The target is the antitoxin Xre/MbcA/ParS toxin-binding domain-containing protein from Alcanivorax sp. 1008.

Target sequence: MYPETSLNEGLMAGANKPQPTKRIATALAADVLGSPENAKAWLNTPNAALGSKKPADLLSTQAGTNQVCSVLYAIQYGGAV

Starting antibody Fv, numbered sequentially along each chain: VH: EVQLVESGGGLVQPGGSLRLSCAASGFTFSDVSMHWVRQAPGKGLEWVASIDPSSGSTSYADSVKGRFTISADTSKNTAYLQMNSLRAEDTAVYYCARDLDDDVFFIAFDYWGQGTLVTVSS VL: DIQMTQSPSSLSASVGDRVTITCRASQSVFFALAWYQQKPGKAPKLLIYSALILDSGVPSRFSGSRSGTDFTLTISSLQPEDFATYYCQQHLIDPFTFGQGTKVEIK

A model of the two together, with the target as the first chain:
Amino acid sequence: MYPETSLNEGLMAGANKPQPTKRIATALAADVLGSPENAKAWLNTPNAALGSKKPADLLSTQAGTNQVCSVLYAIQYGGAV
Amino acid sequence: EVQLVESGGGLVQPGGSLRLSCAASGFTFSDVSMHWVRQAPGKGLEWVASIDPSSGSTSYADSVKGRFTISADTSKNTAYLQMNSLRAEDTAVYYCARDLDDDVFFIAFDYWGQGTLVTVSS
Amino acid sequence: DIQMTQSPSSLSASVGDRVTITCRASQSVFFALAWYQQKPGKAPKLLIYSALILDSGVPSRFSGSRSGTDFTLTISSLQPEDFATYYCQQHLIDPFTFGQGTKVEIK
């Protein structure tokens, strides 16, 4: 059974596959981590998978946003961290 | 104190044009996204357009795409909605709104103007 | 586009009643859902954002919840000033669509 925080297949199916925005990355964090408050904490905590940078600091660029989403996908599907 | 004041509404014939303004005060305009939302008489809310002043990125509802243009002048703390080729179904109160100033979620509209009425009638 | 379906379209309740309004998204919007209150002749007022978080100054009798794509707004003890129309809105991806509204009338 998929957890309620699983990625939104309908979101991906409802749009062309553009790169994720800051808005989508922060919403994904809340869904993957189970709450908006968990997402806020995670976004503001240095993360080893991101070179010990805060995920929030990476959201100013498309490349950084892609990296943050990749870590969130790894958390969701791999069960890690 | 955050304030949003719309202006520029009025009576216009079909095919005409109007330019709405949304003057903002009490916050830095470039830090948030701005939105236009309309409400036809006796009807619900309909999102119309959005702009991120920092990137210049815009988006539009399908019902207005190609006819309406949202813009922003950060030096004047003002957003605009240029409405061309107006139709009767564009008759509504037009509200401007800003995103919530929250690092995690910028997507809720936490302040709204009073609205400005646009009437498109022969 | 993500369609937001509210129910009921209207309801009547007495002061002190518990009122629940529901909003269903046609696909997942994660927690990116807001609730607004609108009184006649006034602009909408934000009540809840991120599905769960009360905006500053909103009375604690208002609360939100999420189960998948189903969202609720609950007023635990209806007050006379809560007569209004309530709208949900998804904020995940444009177009940032609203539900059709729920009119709450005080008996």

All structures and binding outcomes here are computed, not measured.

## Light-chain Q27R

Light-chain Q27, in CDR-L1, has no stable contact with the target. How does Q27R affect the thermodynamic favourability of binding?

Prediction: It is essentially unaffected. The arginine only grazes target S6 and L7, which probably offers too little to matter. The starting design remains the template for the next edit.

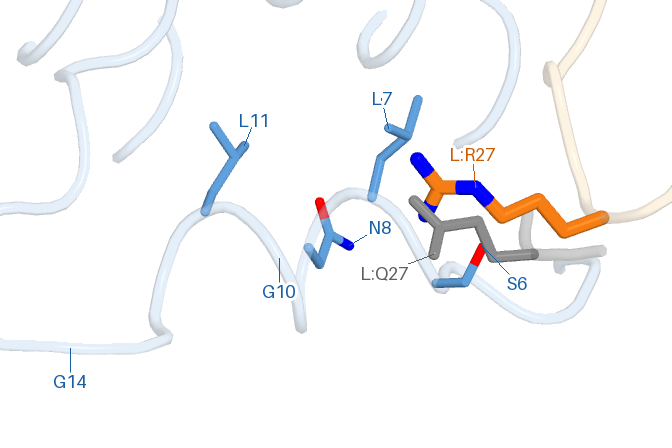
Light-chain Q27R near target S6, L7 and L11, with the old side chain gray, the new one orange and target residues blue. Here and below, any dashes link polar atoms that lie close in one sampled model; the text follows the consensus of the predictions, so the two can differ.

## Light-chain A32N

Light-chain A32, also in CDR-L1, makes no lasting target contact. Is binding preserved in the A32N variant?

Prediction: Preserved and improved. The asparagine lightly meets target R23 and A27, and the binding pose shifts. A modest polar side chain may suit this spot, though the gain could owe more to the new pose than to such faint contacts. A32N joins the template.

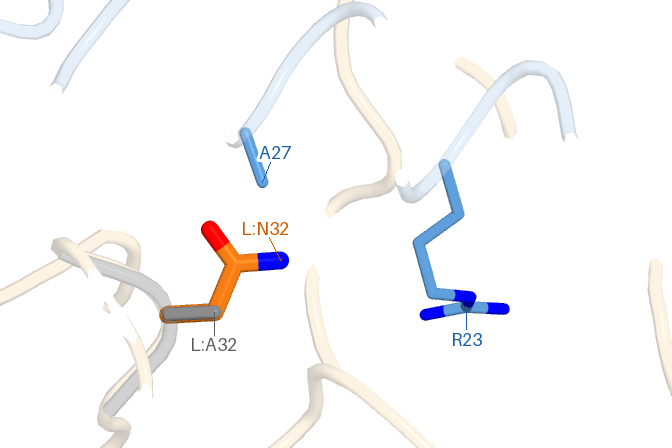
Light-chain A32N with target R23 and A27.

## Heavy-chain D103T

Heavy-chain D103, in CDR-H3, brushes target K22. Does D103T weaken or strengthen the association?

Prediction: It does neither. The threonine skims target K22 and A56, while heavy-chain D101 comes to rest against K22. The negative charge at 103 seems dispensable, and the template keeps D103.

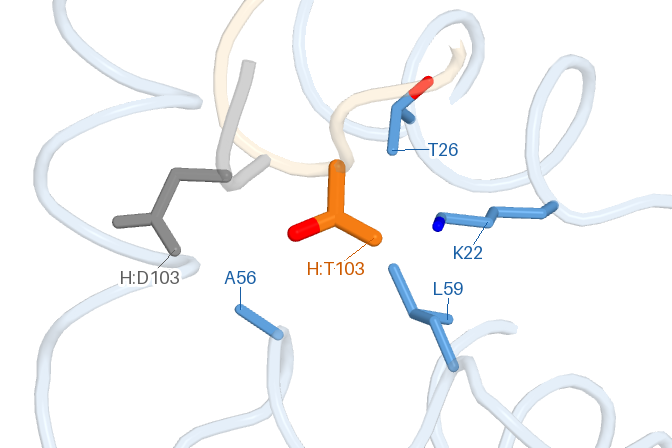
Heavy-chain D103T near target K22 and A56, with the old binder overlaid on the new pose.

## Heavy-chain F105L and light-chain H91Y

Heavy-chain F105 lies against target T26, P36 and K40, and light-chain H91, in CDR-L3, has a backbone hydrogen bond with target R23. How would you describe the impact of F105L with H91Y?

Prediction: Positive, most likely. The leucine keeps P36 and K40 but gives up T26, and the tyrosine retains the hydrogen bond. Leucine may fit well against the proline ring and the lysine's hydrocarbon stem, but the contacts don't explain the gain, and neither edit can be credited alone. Both enter the template.

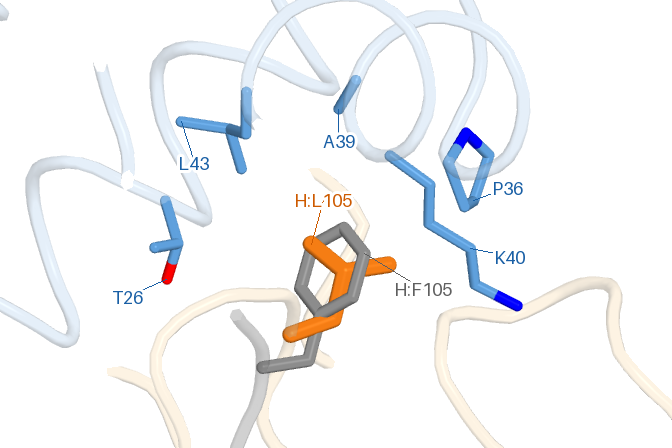
Heavy-chain F105L with target T26, P36 and K40.

## Heavy-chain L105S and light-chain F96K

Heavy-chain L105 rests on target P36 and K40, and light-chain F96 lies against target R23. Would L105S with F96K likely compromise the binder's hold?

Prediction: Yes, severely. The serine has no stable contact, and the lysine brings a positive charge close to R23. Heavy-chain F106 moves from target K22 and R23 to T26 and K40, light-chain L52 leaves P36, and heavy-chain D101 gains a salt bridge with R23. Lost nonpolar contact and charge repulsion may both contribute. Neither edit is kept.

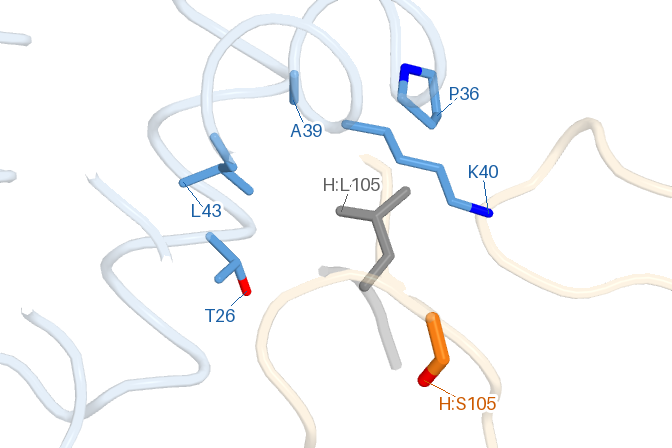
Heavy-chain L105S with target T26, P36 and K40.

## Light-chain Y91L and I93Y

Light-chain Y91 has the backbone hydrogen bond with target R23, and light-chain I93 just reaches target I24. What do Y91L and I93Y do to the favourability of binding?

Prediction: It goes down. The hydrogen bond survives, Y93 sits more fully against I24, and light-chain I53 gains contact with target E37. These contacts don't account for the decline, which could reflect the ring lost at 91 or the bulk added at 93. The template is unchanged.

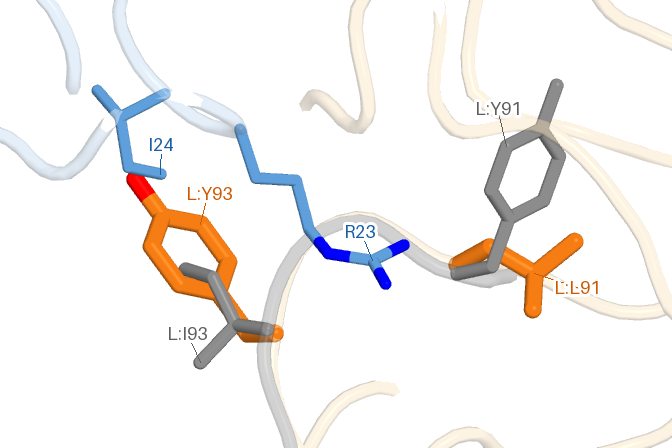
Light-chain Y91L and I93Y with target R23 and I24.

## Light-chain L92Y

Light-chain L92 nestles against target I24. Is binding preserved in the L92Y variant?

Prediction: No, it is greatly reduced. The tyrosine contacts both I24 and target A27, but light-chain F30 loses target L28. The larger ring may crowd the helix surface and disturb the neighbouring loop's fit. L92 stays.

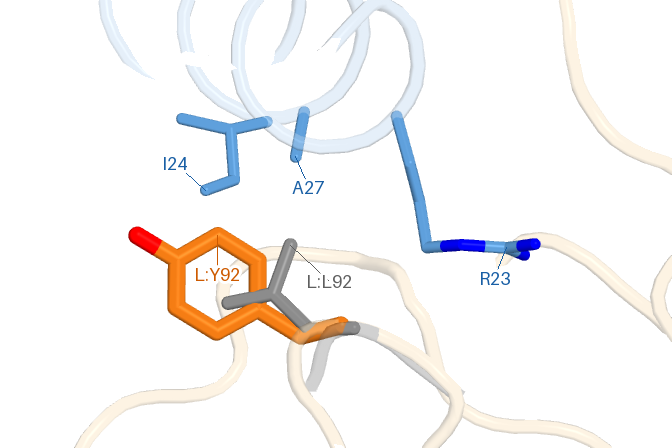
Light-chain L92Y with target R23, I24 and A27.

## Heavy-chain L105V and light-chain Y91R

Heavy-chain L105 contacts target P36 and K40, and light-chain Y91 has its backbone hydrogen bond with target R23. Does L105V with Y91R weaken or strengthen the association?

Prediction: It weakens it sharply. The valine keeps both contacts, but R91 places a like charge near R23 and the hydrogen bond disappears. Heavy-chain D99 loses its salt bridge with R23, and heavy-chain F106 loses target K22 and R23. Repulsion around R23 is a plausible cause, although the valine may share the blame. Both edits are dropped.

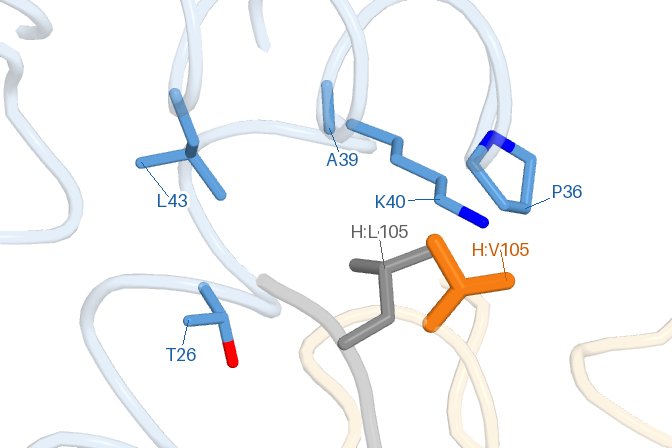
Heavy-chain L105V with target T26, P36 and K40.

## Light-chain N32F

Light-chain N32 makes glancing contact with target R23 and A27. What is the impact of N32F on binding?

Prediction: Strongly negative, most likely. The phenylalanine presses against both residues, and contacts rearrange elsewhere. Heavy-chain V104 trades target K40 for A56, heavy-chain L105 loses target P36, and light-chain F31 loses target D31, while light-chain F30 and L92 pick up target L7. The ring is probably too bulky for a space that accommodates asparagine. The template keeps N32.

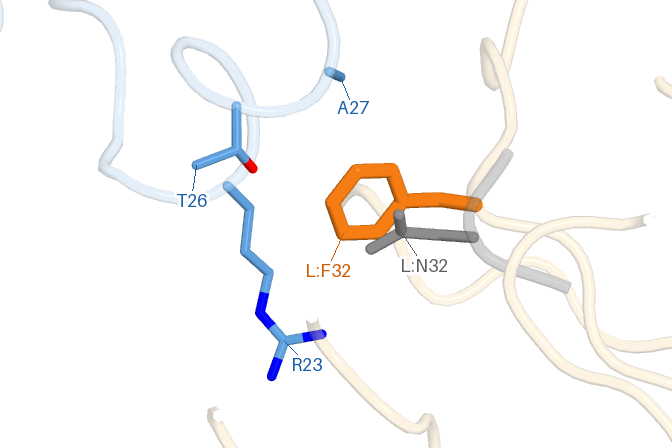
Light-chain N32F with target R23, T26 and A27.

## Heavy-chain D101N and D103E

Heavy-chain D101 forms a salt bridge with target K22, and heavy-chain D103 skims target K22 and A56. Would D101N with D103E loosen the binder's hold?

Prediction: Unlikely; the hold probably stays the same. N101 has no stable contact, and E103 keeps the same light touches. The K22 salt bridge may be worth little, unless the glutamate offsets its loss. Neither edit is adopted.

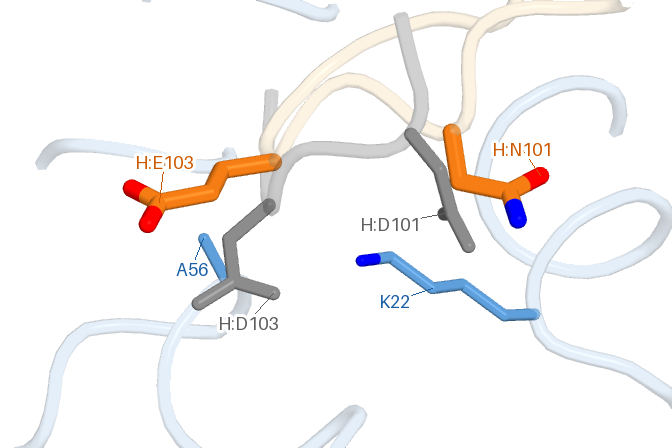
Heavy-chain D101N and D103E with target K22 and A56.

## Light-chain I53V

Light-chain I53, in CDR-L2, leans on target P36. How does I53V affect the favourability of binding?

Prediction: It hardly changes. The shorter valine only grazes P36. Heavy-chain D103 gains contact and a salt bridge with target K40, heavy-chain L105 loses K40, and heavy-chain V104 reaches target A56. These changes may balance out, and the template retains I53.

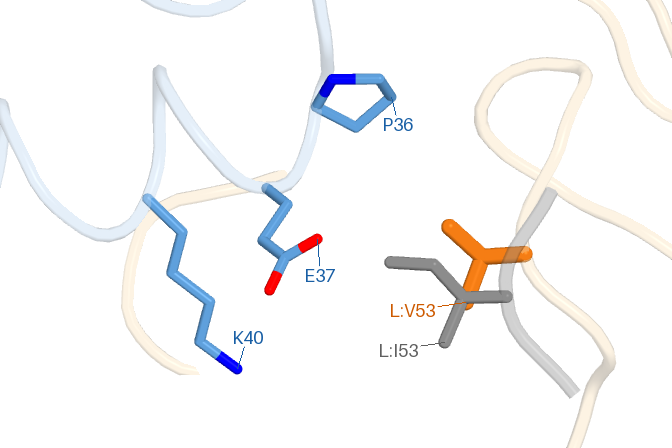
Light-chain I53V with target P36, E37 and K40.

## Heavy-chain D99S

Heavy-chain D99, in CDR-H3, forms a salt bridge with target R23. Is binding preserved in the D99S variant?

Prediction: No, it is reduced. The serine makes no lasting contact, and a new contact between light-chain F30 and target L7 does not make up for it. This single edit suggests that R23 needs an acidic partner here. D99 stays in the template.

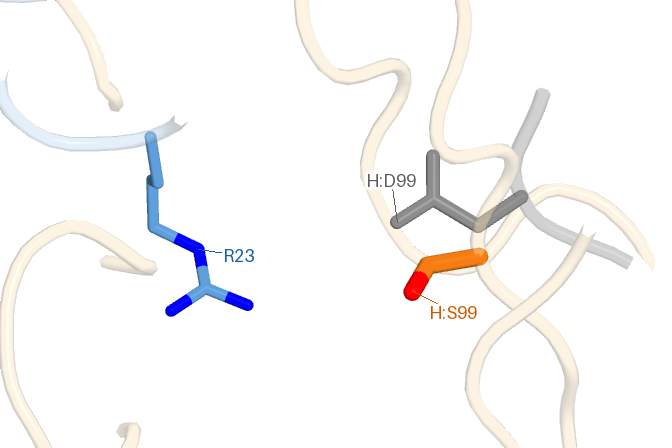
Heavy-chain D99S with target R23.

## Heavy-chain V104G and L105R

Heavy-chain V104 lies against target K40, and heavy-chain L105 against target P36 and K40. Does V104G with L105R weaken or strengthen the association?

Prediction: It weakens it. The glycine gives up K40 and makes a backbone hydrogen bond with target T26. The arginine loses P36 and still contacts K40, now bringing two positive charges close together. Repulsion, lost nonpolar contact and a more flexible loop could each play a part. Both edits are set aside.

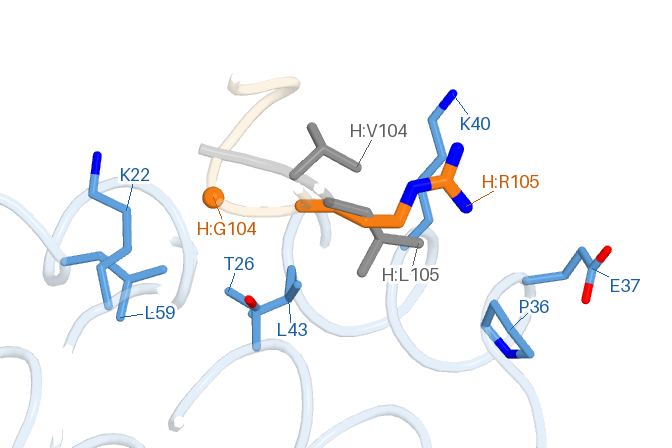
Heavy-chain V104G and L105R with target T26, P36 and K40.

## Light-chain F30I and N32D

Light-chain F30 covers target A27, L28 and D31, while light-chain N32 brushes target R23 and A27. How would you describe the impact of F30I with N32D?

Prediction: Negative, most likely. The isoleucine exchanges L28 for target L7, the aspartate keeps the same faint contacts, and light-chain I93 gains target L11. Target D31 loses both its contact with light-chain F31 and its salt bridge with light-chain R66. That weakened grip may explain the decline, but either edit could be responsible. The template stands.

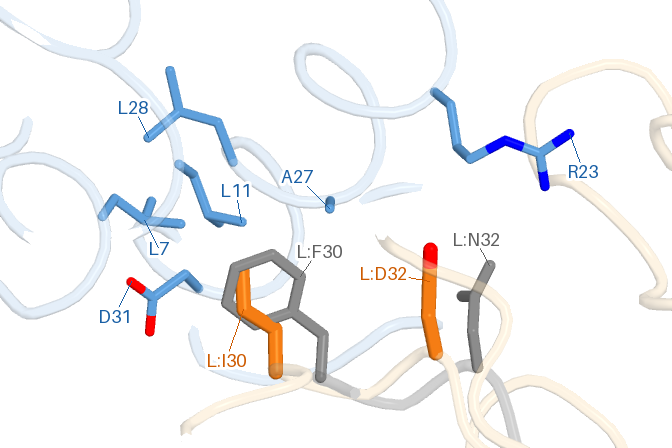
Light-chain F30I and N32D with target L7, R23, A27, L28 and D31.

## Heavy-chain D99E and light-chain L52I

Heavy-chain D99 pairs with target R23 in a salt bridge, and light-chain L52 rests on target P36. Would D99E with L52I likely compromise the binder's hold?

Prediction: Unlikely; the hold would probably tighten. The glutamate keeps the salt bridge, and the isoleucine stays on P36. A longer acid or a differently branched side chain may improve the geometry, but the contacts alone don't explain the gain or separate the edits. Both join the template.

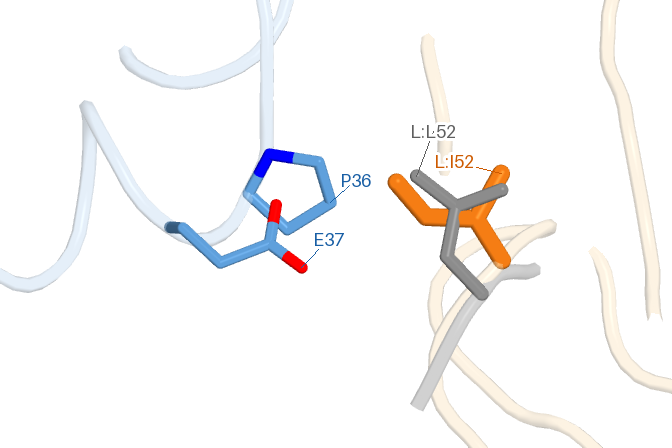
Light-chain L52I with target P36 and E37.

## The final design and what the target wants

The best design overall carries heavy-chain D99E and F105L with light-chain A32N, L52I and H91Y. It is predicted to bind far better than the starting design, with a confidently modelled interface.

Final sequence: VH: EVQLVESGGGLVQPGGSLRLSCAASGFTFSDVSMHWVRQAPGKGLEWVASIDPSSGSTSYADSVKGRFTISADTSKNTAYLQMNSLRAEDTAVYYCARELDDDVLFIAFDYWGQGTLVTVSS VL: DIQMTQSPSSLSASVGDRVTITCRASQSVFFNLAWYQQKPGKAPKLLIYSAIILDSGVPSRFSGSRSGTDFTLTISSLQPEDFATYYCQQYLIDPFTFGQGTKVEIK

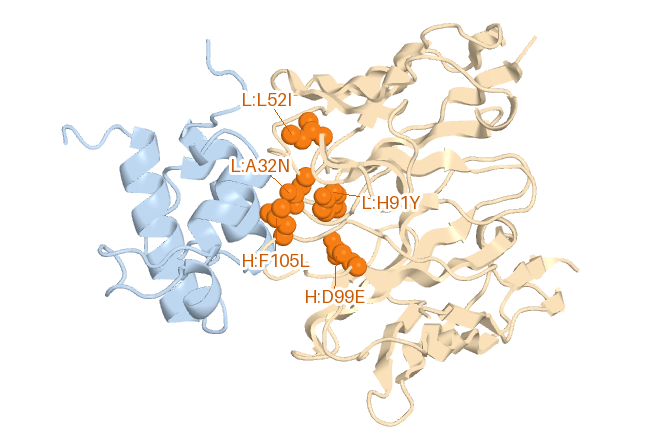
The final complex, with the target pale blue, the binder pale orange and side chains that differ from the start as orange spheres.

Around target R23, the predictions favor an acid at heavy-chain 99, with aromatic residues at heavy-chain 106 and light-chain 91 and 96. Along the same helix, they favor leucine at light-chain 92 against target I24, asparagine at light-chain 32, and light-chain F30, F31 and R66 gathered around target D31.

Target P36 and K40 appear to suit nonpolar partners, with light-chain I52 and I53 on the proline and heavy-chain V104 and L105 on the lysine. Light-chain 27 and 53 and heavy-chain 101 and 103 tolerate the edits tried.

The predictions argue against removing the acid at heavy-chain 99 and against bulky rings at light-chain 32 or 92, even though these add local contact. They also discourage positive charges beside target R23 or K40, although that evidence comes only from paired edits.